Designing a minibinder against a Streptomyces acyltransferase

The target is an acyltransferase from Streptomyces, possibly a single domain of it, with this sequence: MTAIGRPIVCLAEGSSIEIGSGTTLISRAPNTPLGVARPVILRTLRPGARMVIGENAGLSGATICASISVTIGNRVLMGADVLIADTDFHPVDMVPRRFEPESRAAAAPVVIGDDVFLGARSIILKGVEIGAGTVVGAGTVVTSSLPPGVVAGGVPCRVLRPVAPASHDGSGRPAHGTRAF

The binder is a helical miniprotein of 65 residues and starts as: SSREEMQRMIEEMKELARRAGRGNEEAMEEFLEMMLEFRRRFGGELSMMEMMEIMEMTEAEMFFN

This is the structural model for those sequences.
Amino acid sequence: MTAIGRPIVCLAEGSSIEIGSGTTLISRAPNTPLGVARPVILRTLRPGARMVIGENAGLSGATICASISVTIGNRVLMGADVLIADTDFHPVDMVPRRFEPESRAAAAPVVIGDDVFLGARSIILKGVEIGAGTVVGAGTVVTSSLPPGVVAGGVPCRVLRPVAPASHDGSGRPAHGTRAF
Amino acid sequence: SSREEMQRMIEEMKELARRAGRGNEEAMEEFLEMMLEFRRRFGGELSMMEMMEIMEMTEAEMFFN
């Protein structure tokens, strides 16, 4: 694991955070126009919570909060300031909710498959599973699971189309999404 | 050259990002697909830091134009 700048890592008692080899955490990005609004934040909120980040992932100012389980696959790339949380942080069905502890909030595991791309400032909410190879557009709020191999985006998030199969024809030309060339 | 082709794709991604940032949904789809193709074609030649910087640089155009 490589860190650029200093990430914030906070562990609840009896919880774990595992980070695979080759994964890069960028908490300071002075050479890019957006930079990062904050350091990478990896936070477990309940005893026994698990966070797993696979090999060769790239996180730029991401915040990942795990109350139960957040699993990030291998080779996942995140644009600046992505938020992933497996919890609502406060109970939705209680009043006044801002005084209720996180331990009473609804939570459900988040799973991000291998080779997923999460665009800048996207938000992944509790209980979401994103299938391998899926791409999520910048600024998307993902409230429901996504199948593998799709392009998704918008608010509300929707599947836009399948990702084109990786193919290498005899010419070496890539298939653009703009038109057949 | 490979570097010239890379630079042309980066500039095309920036233009798609600008259109996407103005609300063009088709441009957003095209941007995402081109980013995937960029990663496929050049990911083995670039360090993780370089890939992430290019990704952020092109996405930034959605927010500052």
């Amino acid at each position: 694991m490589t860190a650029i700048g200093r990430p914030i890592v906070c562990l609840a008692e009896g919880s774990s955070i595992e980070i695979g080899s080759g994964t890069t955490l960028i908490s300071r990005a002075p050479n890019t126009p957006l930079g990062v609004a904050r350091p990478v934040i990896l936070r477990t909120l309940r005893p026994g919570a698990r966070m797993v980040i696979g090999e060769n992932a790239g996180l730029s100012g991401a915040t990942i909060c795990a109350s139960i389980s957040v699993t990030i696959g291998n080779r996942v790339l995140m644009g600046a300031d992505v938020l992933i949380a497996d919890t609502d942080f406060h109970p939705v069905d209680m009043v006044p909710r801002r005084f209720e502890p996180e331990s009473r909030a609804a939570a459900a595991p988040v799973v991000i498959g291998d080779d997923v791309f999460l665009g800048a400032r996207s938000i992944i909410l509790k209980g979401v599973e994103i299938g391998a190879g899926t791409v999520v557009g910048a600024g998307t709020v993902v409230t429901s699971s996504l199948p593998p191999g799709v392009v998704a985006g918008g608010v509300p998030c929707r599947v836009l189309r399948p990702v084109a199969p990786a193919s290498h024809d005899g010419s070496g030309r890539p298939a653009h999404g703009t038109r057949a060339f | 050259s490979s570097r010239e082709e890379m630079q042309r794709m980066i500039e095309e991604m920036k233009e798609l990002a600008r259109r996407a940032g103005r609300g063009n949904e088709e441009a957003m789809e095209e941007f995402l697909e081109m980013m995937l193709e960029f990663r496929r074609r050049f990911g083995g030649e670039l360090s993780m830091m370089e890939m992430m910087e290019i990704m952020e640089m092109t996405e930034a155009e959605m927010f500052f134009n």

The site spans target strands, including I26, S60, V151 and R161, and loops, including L77, F117 and A138. Every structure and binding outcome here is computed, not measured. Each variant is built on the best design so far, the current lead, and swaps are always in the binder.

1. Problem: If the binder carries E30M and M34K, does predicted binding get stronger? Solution: No, it stays about the same. These helix 2 swaps remove a negative charge and add a positive one. Neither the start nor the variant can be placed reliably on the target, so there are no contacts to compare. The start remains the current lead.

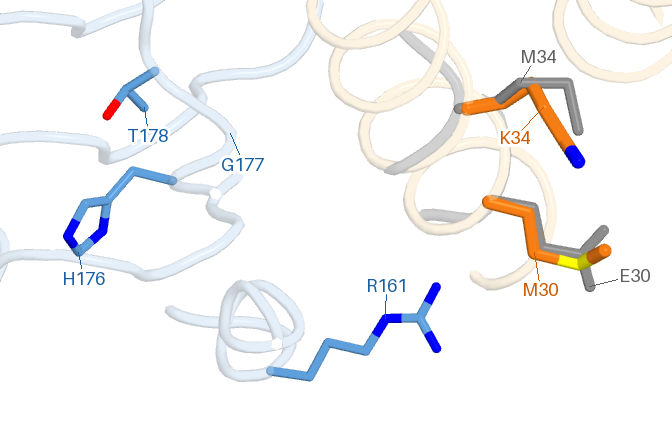
E30M and M34K with target R161, H176, G177 and T178; in close-ups, old side chains are gray, new ones orange and target residues blue. Throughout, dashed lines are the polar contacts of just the one model drawn; only those that persist from model to model count as bonds in the text.

2. Problem: Relative to the current lead, is the M35R and M52Q variant modelled as a tighter or a looser binder? Solution: Looser. Methionines in helices 2 and 3 become polar, which may cost hydrophobic surface, but with both poses uncertain that is a guess. Neither swap is kept.

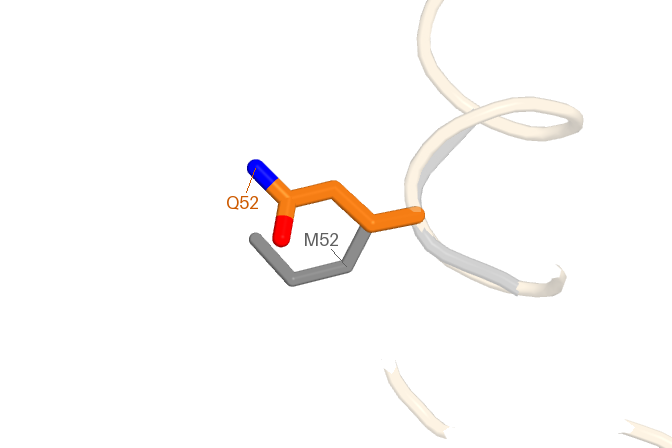
M52Q, with the old binder laid onto the new pose and no target residue near enough to draw.

3. Problem: Are M55R and E56M expected to increase affinity for the target? Solution: No, a decrease is expected. These helix 3 neighbours trade character, with 55 becoming charged and 56 nonpolar. There is still no dependable pose to explain the result, and the pair is dropped.

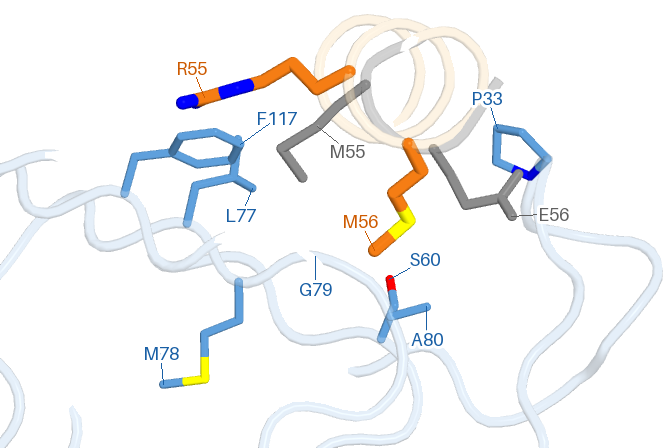
M55R and E56M with target S60, L77, A80 and F117.

4. Problem: Is L32K predicted to strengthen or weaken binding? Solution: It is predicted to weaken it. This lone swap puts a charge in place of a helix 2 leucine. The position seems to prefer a hydrophobic side chain, though the placement is unclear before and after. Leucine stays.

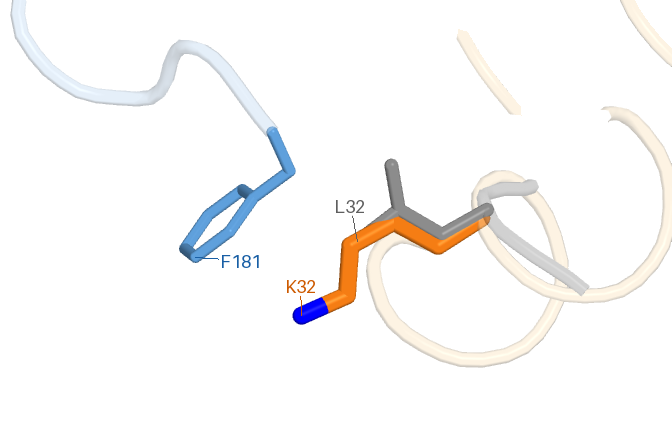
L32K with target F181, the old binder laid onto the new pose.

5. Problem: Assuming the F64D variant is built, is it expected to beat the current lead at binding? Solution: Most likely, yes. An aromatic residue in the binder's tail loop becomes a small acid, and the binder now takes a defined pose. D64 makes no consistent contact with the target, so the benefit appears indirect; perhaps the phenylalanine encourages competing placements. This variant becomes the current lead.

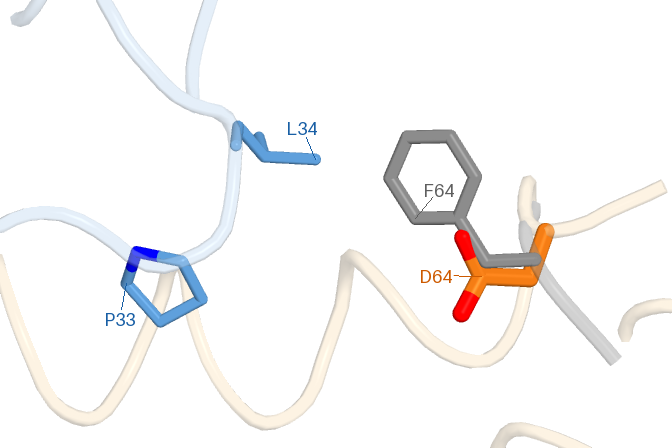
F64D with target P33 and L34.

6. Problem: If the binder carries M28F and E30Y, does predicted binding get stronger? Solution: No, it weakens instead. In helix 2 of the current lead, M28 grazes target G137 and A138, and E30 just reaches target R161. With aromatic rings at both positions the pose becomes uncertain. Either swap could be responsible, and both are discarded.

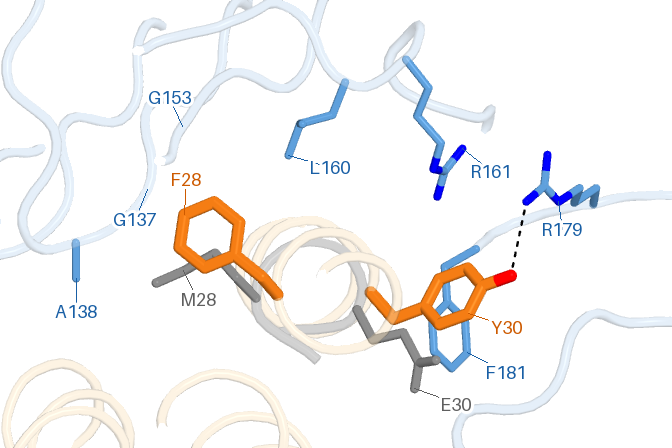
M28F and E30Y with target G137, A138, L160 and R161.

7. Problem: Relative to the current lead, is the E25Y variant modelled as tighter or looser? Solution: Neither; predicted affinity is about even. In helix 2, E25 forms a salt bridge with target R158. Tyrosine instead lies against target G154, R158 and L160, hydrogen bonding to R158 and the backbone of V155 and P156.

Binder M28, E59 and F63 also gain contacts, but L32 leaves target F117 and E56 loses its hydrogen bond to target S60. The gains and losses seem to cancel, and E25 stays.

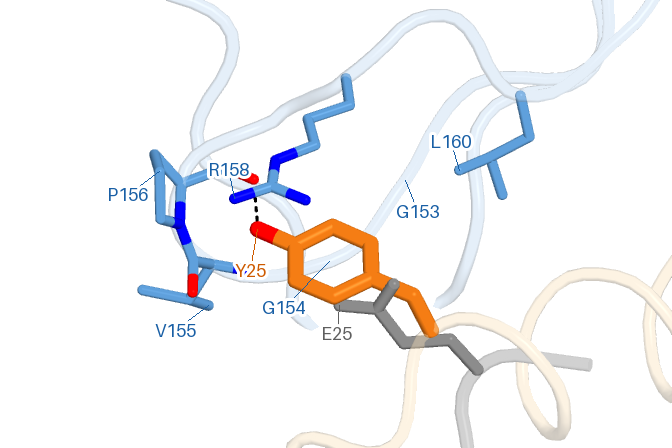
E25Y with target G154, V155, P156, R158 and L160.

8. Problem: Are M51P and M55Q expected to increase affinity? Solution: No, a large decrease is expected. In helix 3, M51 brushes target L77, while M55 rests against target L77 and F117. The variant has no reliable pose. Proline can disrupt a helix and glutamine is a poorer match for that hydrophobic patch, so both are plausible causes. Neither is kept.

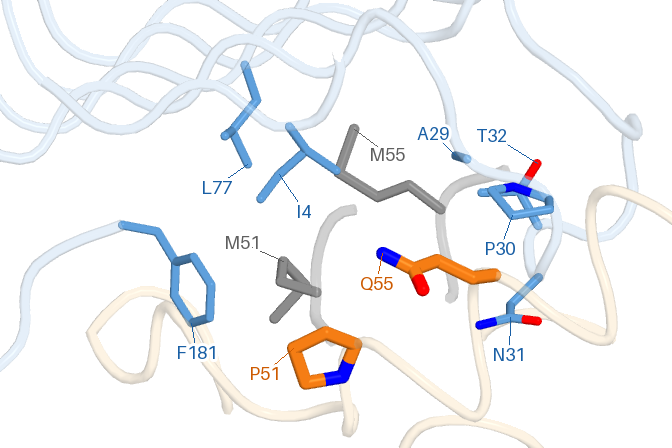
M51P and M55Q with target I4, T32 and L77, the variant laid onto the earlier design's pose.

9. Problem: Are R40T and L46W predicted to strengthen or weaken binding? Solution: They are predicted to weaken it greatly. R40 in helix 2 leans on target A166, whereas L46, in a binder loop, has no regular target partner. With the swaps, the defined placement disappears. Threonine lacks arginine's reach and tryptophan might crowd the loop, but the effects cannot be separated. The current lead stands.

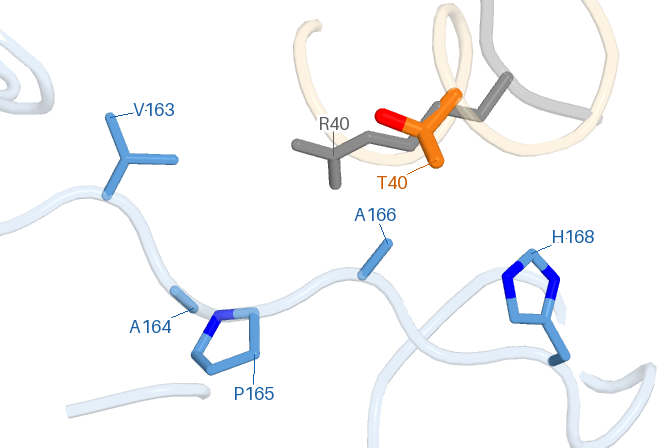
R40T with target V163, A164, P165 and A166.

10. Problem: Assuming the G43M and F63M variant is built, is it expected to beat the current lead? Solution: Probably not; it falls short. G43 ends helix 2 without a lasting target contact, and F63 in helix 3 sits against target R121 and A138. The variant's pose is unresolved. Losing a flat ring against the target, or glycine's flexibility near the turn, could explain it. Both swaps are dropped.

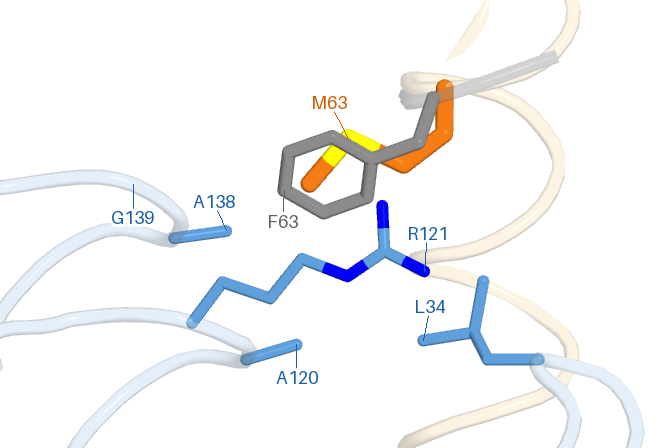
F63M with target A120, R121, A138 and G139.

11. Problem: If the binder carries E37A and M48L, does predicted binding get stronger? Solution: No, it stays about the same. In helix 2, alanine gives up E37's faint contact with target S167. In helix 3, M48 nestles against target T24 and L77, while leucine only skims these and target G22, N56, A57 and G58. Another hydrophobic side chain seems tolerable here, but the current lead is unchanged.

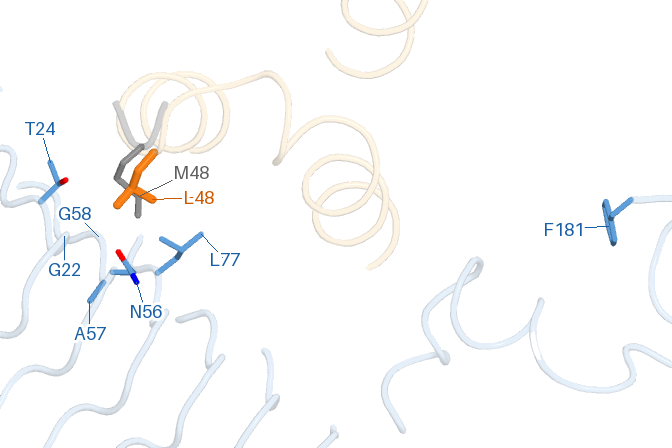
M48L with target G22, T24, N56, A57, G58 and L77.

12. Problem: Relative to the current lead, is the E37I and E56F variant modelled as tighter or looser? Solution: Much looser. E37 has only its light contact with target S167, but E56 hydrogen bonds to target T32 and S60 and lies against A80. The variant cannot be placed with confidence. Phenylalanine cannot make those bonds, so E56F is the likelier cause, although it is not tested alone. Neither swap survives.

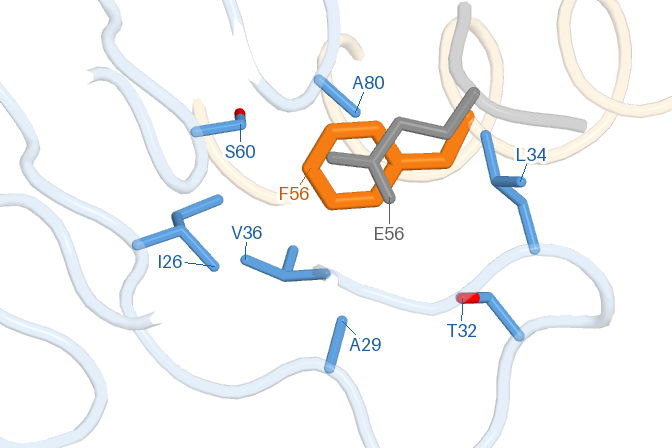
E56F with target T32, S60 and A80.

13. Problem: Are E30M and L32R expected to increase affinity? Solution: No, a large decrease is expected. E30 is marginal at target R161, whereas L32 fits against a nonpolar patch of target F117, V135, V136, G137 and V151. The variant loses its clear pose. Burying a charge there is probably costly, consistent with L32K, though E30M may contribute. Both are rejected.

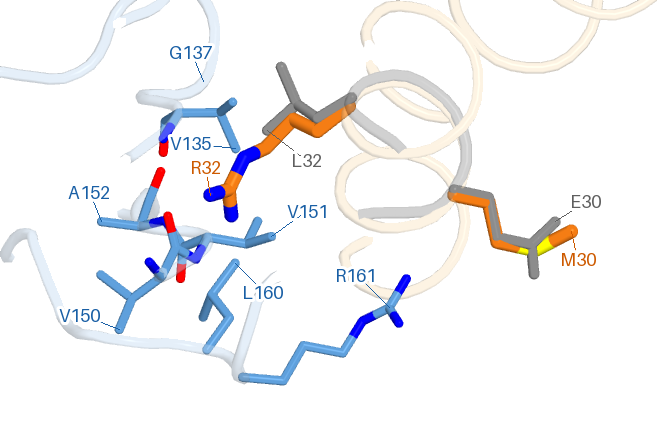
E30M and L32R with target V135, G137, V151 and R161, the variant laid onto the earlier design's pose.

14. Problem: Are S2N and M28Y predicted to strengthen or weaken binding? Solution: They are predicted to strengthen it. Position 2, in helix 1, has no stable target contact either way. Where M28 only grazes the surface, tyrosine settles against target G137 and G153 and hydrogen bonds to target T140 and the A138 backbone. Glycines leave room for a ring, and the hydroxyl may supply what the earlier M28F lacks, though both swaps come with partners.

Binder M48 gains target N56 and A57, while E25 loses its salt bridge to target R158 and L32 leaves target F117 and V135. Both swaps enter the current lead.

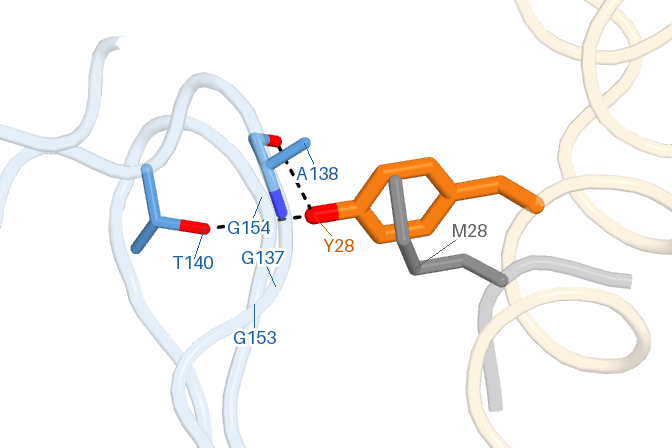
M28Y with target G137, A138, T140 and G153.

15. Problem: Assuming the R39I variant is built, is it expected to beat the current lead? Solution: Probably not; it falls short. R39 in helix 2 lies against target F117. Isoleucine keeps that contact and adds target L77, while binder L36 gains target V163 and M48 loses target N56. These changes do not clearly explain the decline, though arginine's long, charged side chain may suit the aromatic ring better. R39 stays.

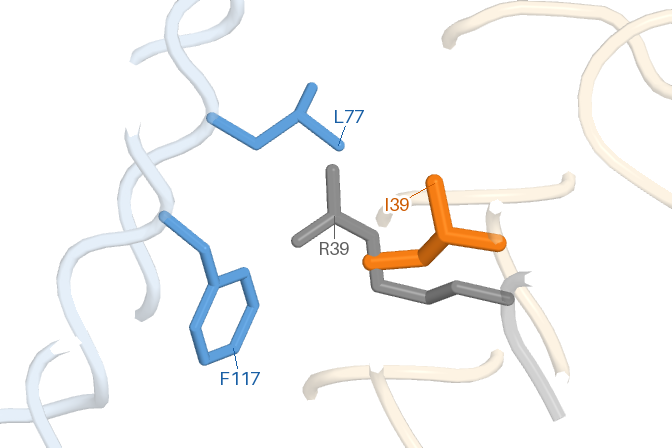
R39I with target L77 and F117.

16. Problem: If the binder carries M35Q and M57E, does predicted binding get stronger? Solution: Yes, much stronger. In helix 2, glutamine rests against target F117 just as methionine does. In helix 3, glutamate gives up M57's slight contact with target P33. Binder L36 shifts from target V135 to V163, and A60 leaves target L34.

The contacts do not account for so large a gain. Shedding surplus hydrophobic surface may favor a single pose, but neither swap can be credited alone. Both join the current lead.

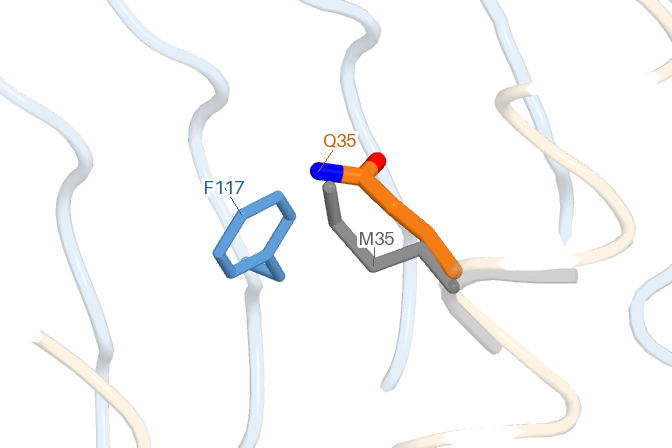
M35Q with target F117.

17. Problem: Relative to the current lead, is the E33Y and E56S variant modelled as tighter or looser? Solution: Much looser. E33 in helix 2 forms a salt bridge with target R161. Tyrosine contacts target V151 and hydrogen bonds to R161, but offers no opposite charge. Serine at 56 loses the hydrogen bond to target S60 and scarcely reaches A80. Binder M48 also leaves target L77, and F63 leaves target G139. Either lost glutamate could matter, and both are retained.

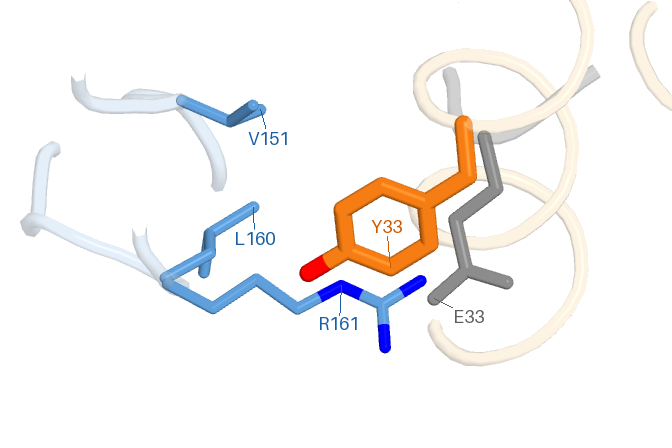
E33Y with target V151, L160 and R161.

The best design overall is variant 16, carrying S2N, M28Y, M35Q, M57E and F64D. It has a confidently modelled interface and is predicted to bind far better than the start. Its sequence is: SNREEMQRMIEEMKELARRAGRGNEEAYEEFLEMQLEFRRRFGGELSMMEMMEIMEETEAEMFDN

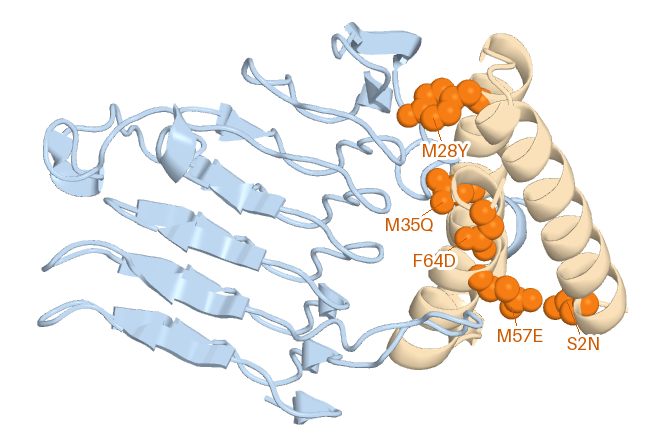
The final complex, with the target pale blue, the binder pale orange and side chains that differ from the start as orange spheres.

What does this target want from a binder? The predictions favor a hydrophobic centre, supplied by helices 2 and 3, with well-placed polar groups around it. In helix 2, that means tyrosine at 28 against target G137 and G153, bonding to A138 and T140, and leucine at 32 against target G137 and V151. Binder L36 meets target V163, Q35 and R39 meet target F117, and R40 bonds to the target's A164 backbone. Glutamates at 29 and 33 pair with target R158 and R161.

In helix 3, the predictions favor nonpolar side chains at 48, 49, 52 and 55 over target I4, I26, A57, L59, L77 and F117. Glutamate at 56 reaches target S60, E59 bonds to the target's A120 backbone, and M62 and F63 cover target A138, with the ring also against R121 and G139. Positions 29, 36, 49, 59 and 62 are never varied, so their roles rest on the model alone.

The predictions argue against a positive charge at 32, isoleucine at 39 and phenylalanine at 64. More tentatively, since these swaps come in pairs, they discourage proline within helix 3 and replacing M55 or E56, and favor polar residues at 35 and 57. Extra contacts alone do not guarantee better predicted binding.